The binder covers a broad surface of an archaeal Pcc1-like subunit of the KEOPS complex. That surface takes in an exposed strand near the N-terminus, the long C-terminal helix and part of a shorter helix, with hydrophobic side chains bordered by charged ones.

The target sequence is: MAGALEANSTIELTFRNFETARIVHDSLKPEELLPKGTRVEVKINLRKNNLSLDINAKDTAALRATINSFLRWVAVARDMTKV

The starting design, a 94-residue minibinder, is: EEEEEGERVFTASKYLGPPDPEVAEIFREMLAEAFGPAAGKSYKPGSSDPVPVRIKVRNVPPPPPPPPPLYSRRERRRRLRRIIRRALRLLRRR

Modelled complex:
């Protein structure tokens, strides 16, 4: 059987308003397309003011690195909505 | 104590913190480029509204050691710049 993504995470962020969540979502959504060979899959979904990231990775190290990267990116995107 | 209950599934609840200094500096540079040096200087990382974050991690037995990190510093910066540029564009269209 094909080797699979073996670790996963769900990250849910609750924003105070829809406009902020939408801007963050729209700025991050294209980043679902990861470089070839990364063996990481990310799905970014928006439900009202809740942003969710579903991450599947080949192992826990890759998962942890991806979680950290996306949370860092979300933090910046949030800060940008206040400029 | 969290170790005992999160052996196979780890969950955490916290507030989204400020961006790392590394990331904040890239954003500061792009703010300065987009809106002038004063905009970059006035940026205060993490002064935004609080955002509750819930993180759930499911562990599976690890496969063989992974290849080198897919997030080289250069690639991380490139992706970050795209995210910032996209957000700035959305904000300018007000």
């Amino acid at each position: 059987m094909a080797g699979a993504l073996e670790a996963n995470s769900t990250i849910e962020l609750t924003f105070r308003n829809f406009e902020t969540a939408r801007i963050v979502h729209d700025s991050l959504k294209p980043e679902e397309l990861l470089p070839k060979g990364t063996r990481v899959e990310v799905k970014i979904n928006l439900r009202k003011n809740n942003l969710s990231l579903d991450i599947n990775a080949k192992d826990t190290a890759a998962l942890r690195a991806t979680i950290n990267s996306f949370l860092r990116w979300v933090a910046v995107a949030r800060d940008m909505t206040k400029v | 104590e969290e170790e005992e209950e999160g052996e196979r599934v780890f969950t955490a609840s916290k507030y989204l913190g400020p961006p790392d200094p590394e990331v904040a500096e890239i954003f500061r540079e792009m703010l300065a480029e987009a809106f002038g040096p004063a905009a970059g200087k006035s940026y205060k990382p993490g002064s935004s509204d609080p955002v509750p974050v819930r993180i759930k991690v499911r562990n599976v037995p690890p496969p063989p050691p992974p290849p080198p990190p897919l997030y080289s510093r250069r690639e991380r910066r490139r992706r970050l710049r795209r995210i910032i540029r996209r957000a700035l564009r959305l904000l300018r269209r007000r």

Every structure here is computed, and every gain, loss or tie is an estimate rather than a measurement.

The binder's second strand pairs with target residues 8 to 14. Its loops and first helix lie against the long helix, while its third helix reaches across to the shorter one. Each new design is compared with the working design, the best so far, and replaced residues always belong to the binder.

The first design changes Leu16 to Tyr, Gly46 to His and Pro52 to Ser. Leu16 nestles among the target's Leu13, Val74, Ala75 and Arg78, the Gly46 backbone hydrogen-bonds to target Asp79, and Pro52 rests on target Thr14. It underperforms in silico and is dropped. No reliable binding mode emerges, so the cause is uncertain, though a tyrosine ring may be too large for the leucine's niche.

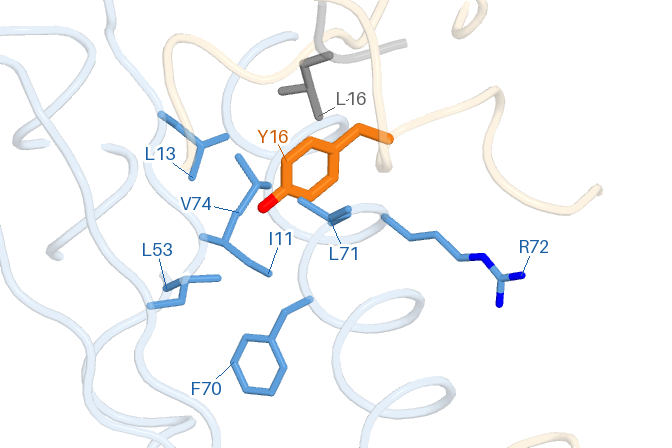
Leu16 to Tyr on the earlier pose, near target Leu13, Leu71 and Val74, with the old side chain gray, the new one orange and target residues blue. These views use one predicted model apiece and draw its polar contacts as dashes; the text follows the consensus of the predictions, so the two can differ.

Next come Pro52 to Leu, at the strand position against target Thr14, and Pro69 to Asp, in a loop with no lasting target contact. The design scores level with the working design, which stays. Leu52 keeps the backbone hydrogen bond to Thr14 but loses the side-chain contact, and Asp69 finds no partner. Position 52 probably contributes mostly through its main chain.

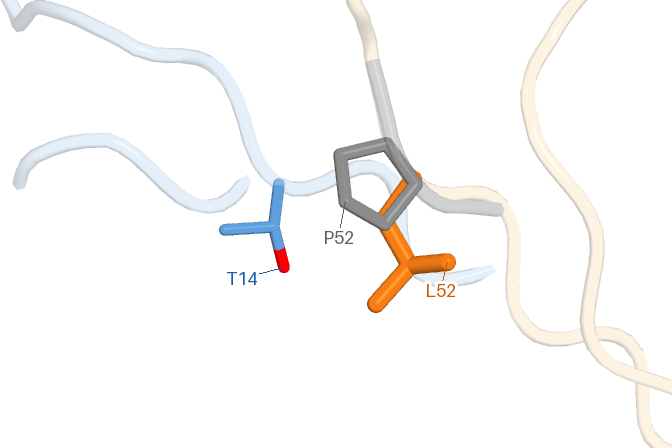
Pro52 to Leu beside target Thr14.

Ser47 to Ala and Asp49 to Val share a loop. Ser47 makes no steady contact, whereas Asp49 lies against the target's Arg16 and forms a salt bridge with its Lys82. This design is expected to be a much weaker binder, and its placement on the target is uncertain. Valine cannot offset those positive charges, making it the likelier culprit.

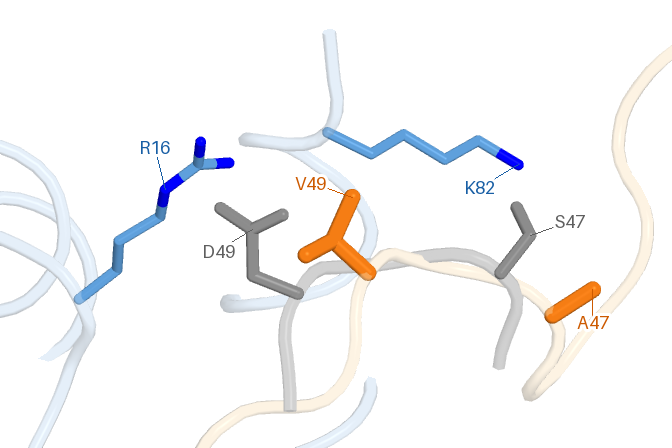
Asp49 to Val and Ser47 to Ala, with target Arg16 and Lys82.

Another design combines Asp49 to Asn, Val51 to Pro and Leu91 to Glu. Besides the Asp49 salt bridge, this involves Val51's contacts with target Leu13, Phe15 and Arg78, and Leu91's with target Met80. It scores below the working design and docks unconvincingly. Any of the three could be responsible: asparagine lacks the charge, proline tends to disrupt strands, and glutamate is a poor neighbor for methionine.

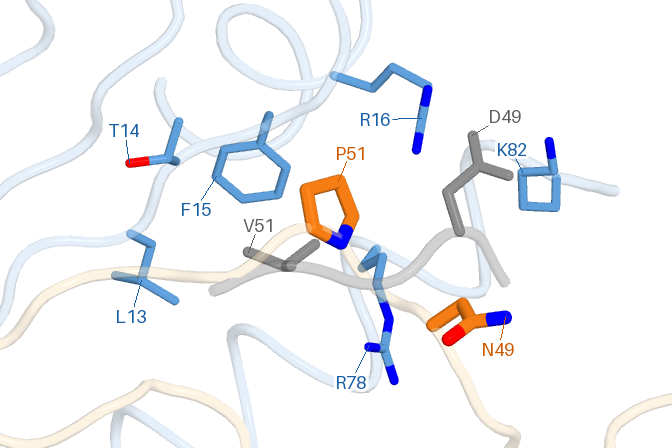
Val51 to Pro and Asp49 to Asn on the earlier pose, near target Leu13, Phe15, Arg16, Arg78 and Lys82.

Val51 to Ala is then tried with Pro45 to Ser and Asn59 to Arg. Val51 is the well-packed one, since Pro45 only grazes target Asp79 and Asn59 has no regular partner. The design underperforms badly in silico, leaving no trustworthy complex to inspect. Alanine may underfill the space by target Leu13 and Phe15, although the other replacements could contribute.

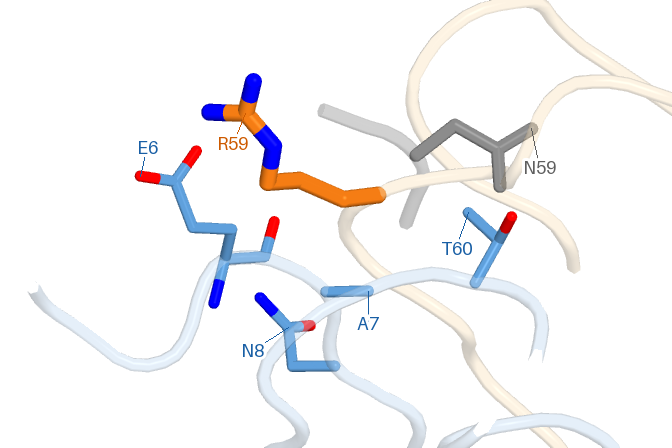
Asn59 to Arg on the earlier pose, near target Glu6, Ala7, Asn8 and Thr60.

Leu31 to Gln alters a first-helix contact with target Val83, and Arg54 to Met alters a strand residue that holds target Glu12 through both backbone and salt bridge. A weaker binder is expected, with no well-defined pose. Methionine cannot pair with the glutamate's charge and glutamine is less hydrophobic than leucine, and either could explain the decline.

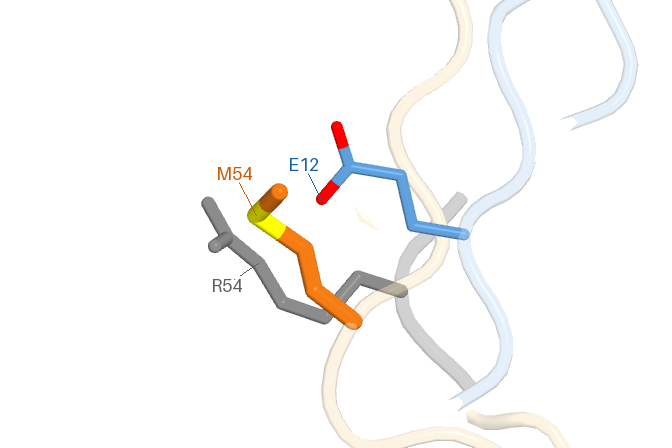
Arg54 to Met on the earlier pose, beside target Glu12.

Leu16 to Tyr returns, in the niche by target Leu13 and Val74, now alongside Pro66 to Val, a loop position with no stable contact. The pair scores below the working design, and the model cannot place it with confidence. Tyrosine has now accompanied a decline in two different combinations, which strengthens the suspicion of crowding.

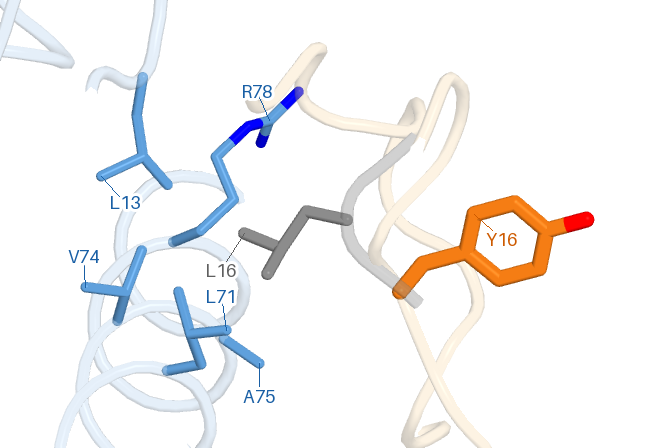
Leu16 to Tyr among target Leu13, Leu71, Val74, Ala75 and Arg78.

Leu16 to Phe comes with Pro19 to Gln and Glu75 to Trp. Close to the Leu16 niche, Pro19 lies over the target's Ala75, Val76 and Asp79, while Glu75 only brushes its Pro35. The expectation is a far weaker binder, with no dependable docking. If Phe16 is the problem, tyrosine's hydroxyl was not the whole difficulty, but losing the compact, rigid proline could matter as much.

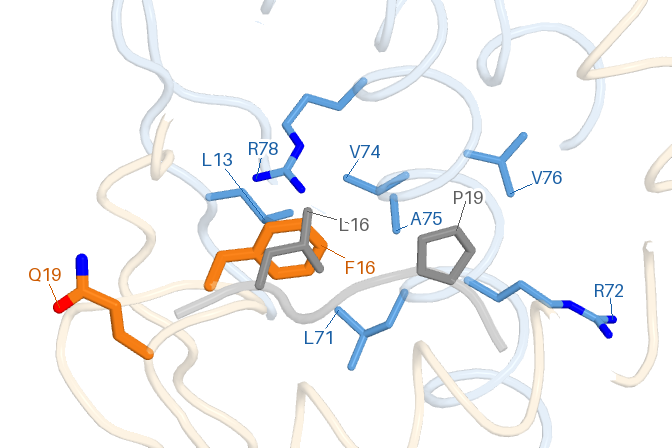
Leu16 to Phe and Pro19 to Gln, with target Leu13, Ala75, Val76 and Arg78.

The next replacements are Arg54 to Leu, Pro66 to Gly and Ile84 to Tyr. Arg54 pairs with target Glu12, Pro66 has no steady partner, and Ile84, on the third helix, meets target Val76 and Met80. This design falls far below the working design, and its pose is unresolved. Leucine forfeits the salt bridge just as methionine did, and tyrosine may crowd the space between the helices.

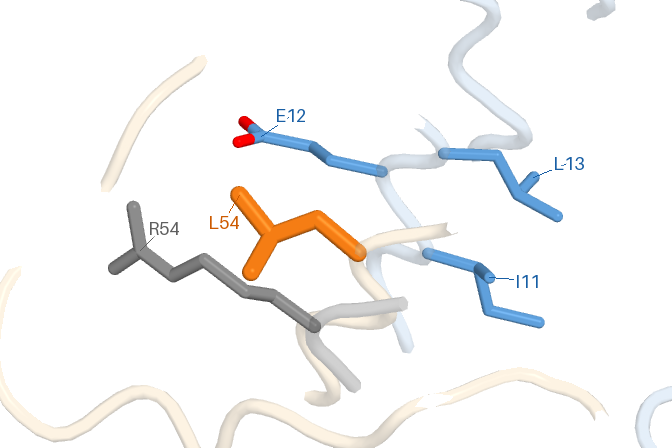
Arg54 to Leu on the earlier pose, with target Ile11, Glu12 and Leu13.

Asp20 to Glu lengthens a side chain salt-bridged to target Arg72, and Leu80 to Ile reshapes one that skims target Trp73 and Val76. The predicted result is essentially unchanged, so neither is kept. Glu20 still touches Arg72, though without the salt bridge, and Ile80 just reaches Trp73. That particular ion pair appears dispensable, at least with an acid still nearby.

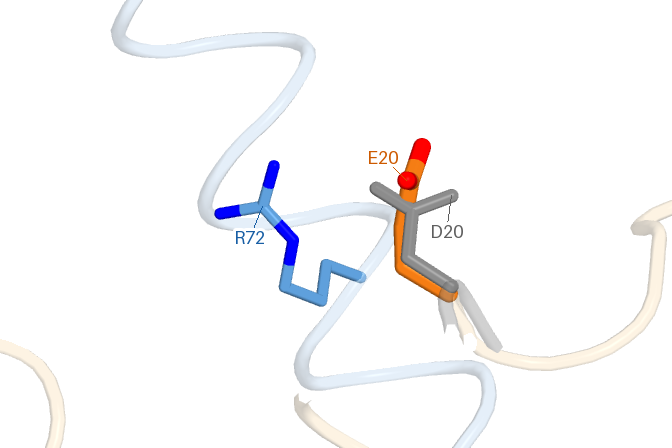
Asp20 to Glu beside target Arg72.

Val23 to Tyr is combined with Asn59 to Gly and Tyr71 to His. Val23, on the first helix, touches only target Val76; Asn59 has no steady partner, and Tyr71 grazes target Ser69. The design outperforms the starting sequence by a wide margin in silico and becomes the working design, with all three replacements. Tyr23 keeps Val76 and extends to the target's Arg72 and Trp73, where an aromatic ring can cover flat side chains beyond valine's reach. Gly59 just brushes target Glu6, His71 makes no lasting contact, and binder Leu70 moves from target Thr38 to Ala62. The tyrosine is the most plausible source of the gain, though it is not tested alone.

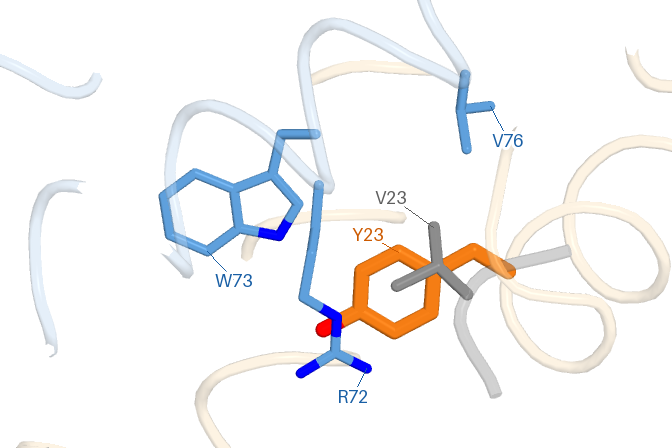
Val23 to Tyr with target Arg72, Trp73 and Val76.

On this background come Leu16 to Trp, Pro19 to Ala and Arg79 to Lys. Leu16 occupies its niche, Pro19 covers target Ala75 and Val76, and Arg79 leans on target Trp73 while gripping Glu31 by a salt bridge and a hydrogen bond to its backbone. The design scores far lower, with no credible pose. Tryptophan fits the pattern of aromatics faring poorly at 16, but alanine also offers less surface than proline, and lysine fewer hydrogen bonds than arginine.

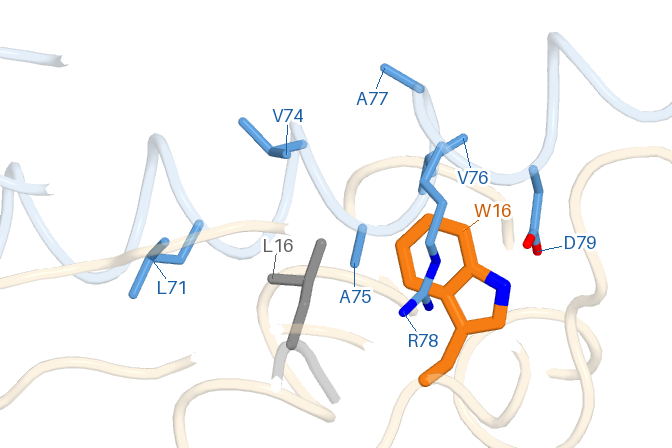
Leu16 to Trp on the earlier pose, near target Leu71, Val74, Ala75 and Arg78.

Tyr43 to Trp and Leu80 to Tyr enlarge two residues, the first hydrogen-bonded to target Asp79 and the second resting on target Trp73. Together they underperform the working design in silico. Tyr80 adds a contact with target Val76, but Trp43 leaves Asp79 and barely reaches target Val83. Binder Gly46 also loses its bond to Asp79, and Tyr23 its contact with Trp73. The extra bulk seems to unsettle more than it adds.

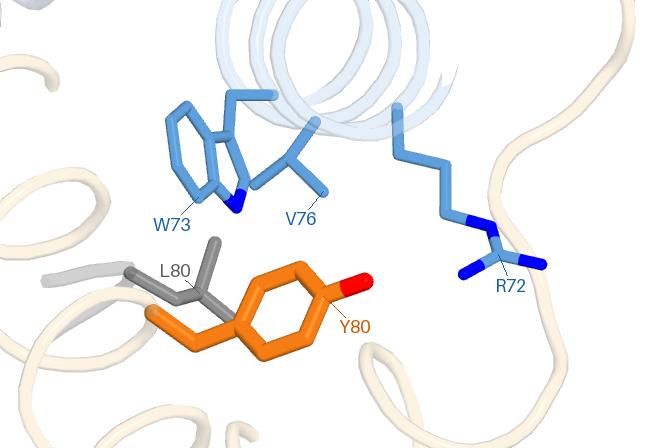
Leu80 to Tyr with target Arg72, Trp73 and Val76.

Pro63 to Asp changes a residue that skims target Arg64. With it comes Arg86 to Glu, where the arginine lies across target Ser27 and Pro30, hydrogen-bonds to the Ser27 backbone and forms a salt bridge with Glu31. This is expected to be a weaker binder. Asp63 has no steady contact, and Glu86 retains only its packing against Ser27. Putting an acid near the target's Asp26 and Glu31 is the likely cost.

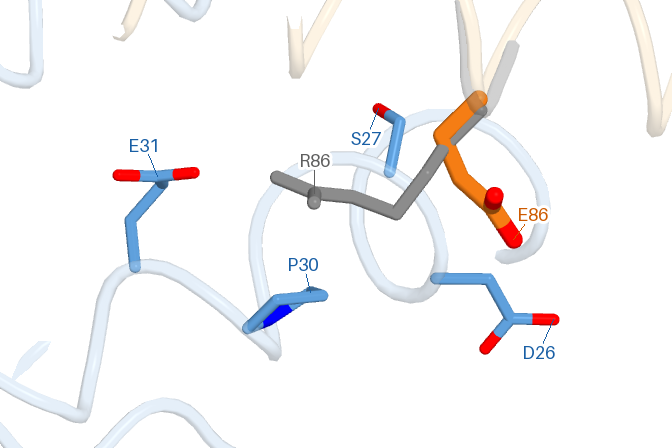
Arg86 to Glu with target Asp26, Ser27, Pro30 and Glu31.

Three leucines change next: Leu31 to Arg, Leu90 to Ala and Leu91 to Ile. Leu31 meets target Val83, Leu90 covers target Ile23 and Asp26, and Leu91 makes glancing contacts around target Met80. The design scores well below the working design. Arg31 reaches the target's Met80 and Lys82 backbone, Ala90 keeps Ile23 and bonds through its backbone to target Arg22, and Ile91 settles against Ile23, Met80 and Thr81. Farther away, however, binder Leu16 loses target Leu13, Val74 and Ala75, suggesting a shift that the local gains cannot repay.

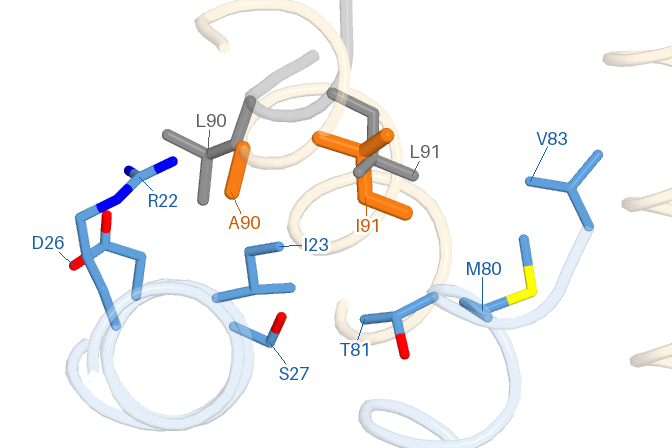
Leu90 to Ala and Leu91 to Ile, with target Arg22, Ile23, Asp26, Met80 and Thr81.

Phe27 to Gln is paired with Pro67 to Gly. Phe27 spans the target's Val76, Met80 and Val83, and Pro67 now sits on its Ala61, Arg64 and Ala65. The design underperforms heavily in silico. Gln27 keeps Val76 and Met80, Gly67 merely brushes target Asn68, and binder Leu16 again slips from its niche. A polar amide on a hydrophobic patch, a loop loosened by glycine, or both could be responsible.

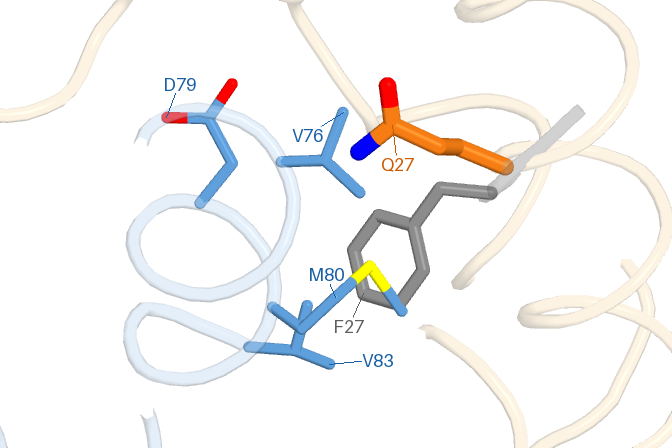
Phe27 to Gln with target Val76, Asp79, Met80 and Val83.

Phe27 to Ala, at that same hydrophobic patch, comes with Ser48 to Ala, where the serine touches target Arg78 and hydrogen-bonds to Asp79. This design scores above the working design, and both replacements are kept. Ala27 touches only target Met80, which binder Leu31 and Tyr43 now also reach. Ala48 gives up the hydrogen bond and lies against target Arg78 and Lys82. Removing the ring may let its neighbors close in, though the two effects cannot be separated. The ring is evidently dispensable here, so the preceding decline more likely reflects glutamine's polarity or the loss of Pro67.

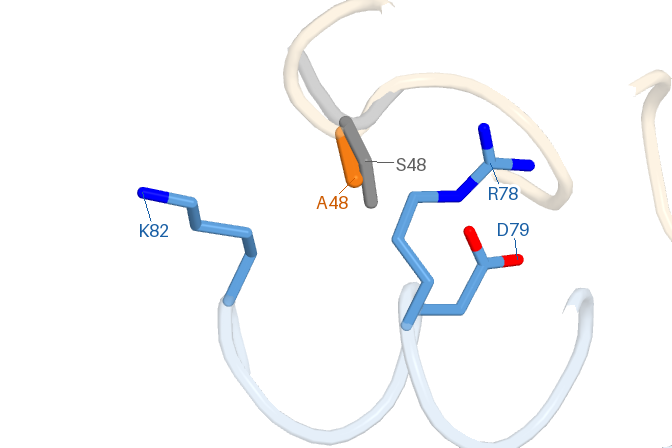
Ser48 to Ala with target Arg78, Asp79 and Lys82.

That design is the best overall, carrying Val23 to Tyr, Phe27 to Ala, Ser48 to Ala, Asn59 to Gly and Tyr71 to His. It is expected to be a much stronger binder than the start, and its interface is confidently modelled.

Its sequence is: EEEEEGERVFTASKYLGPPDPEYAEIAREMLAEAFGPAAGKSYKPGSADPVPVRIKVRGVPPPPPPPPPLHSRRERRRRLRRIIRRALRLLRRR

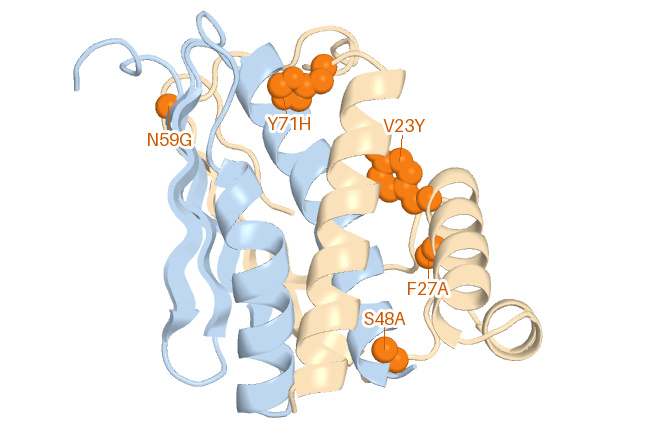
The final complex, with the target pale blue, the binder pale orange and side chains that differ from the start as orange spheres.

Because the replacements come in groups, the lessons for single positions are inferences. The predictions favor a binder strand paired with target residues 8 to 14, with Val51 against target Leu13 and Phe15 and Arg54 near target Glu12. Along the long helix, they favor leucine at binder position 16, proline at 19 and 67, and tyrosine at 23 over target Arg72, Trp73 and Val76. Around target Met80, a small nonpolar residue at 27 works with leucine at 31. The polar border prefers matched partners: binder Tyr43 for target Asp79, Asp49 for target Lys82, and Arg79 and Arg86 for target Glu31. The predictions argue against aromatics at 16, shrinking or kinking 51, hydrophobic stand-ins for the charges at 49 and 54, an acid at 86, and added contacts that come at the price of displacing Leu16.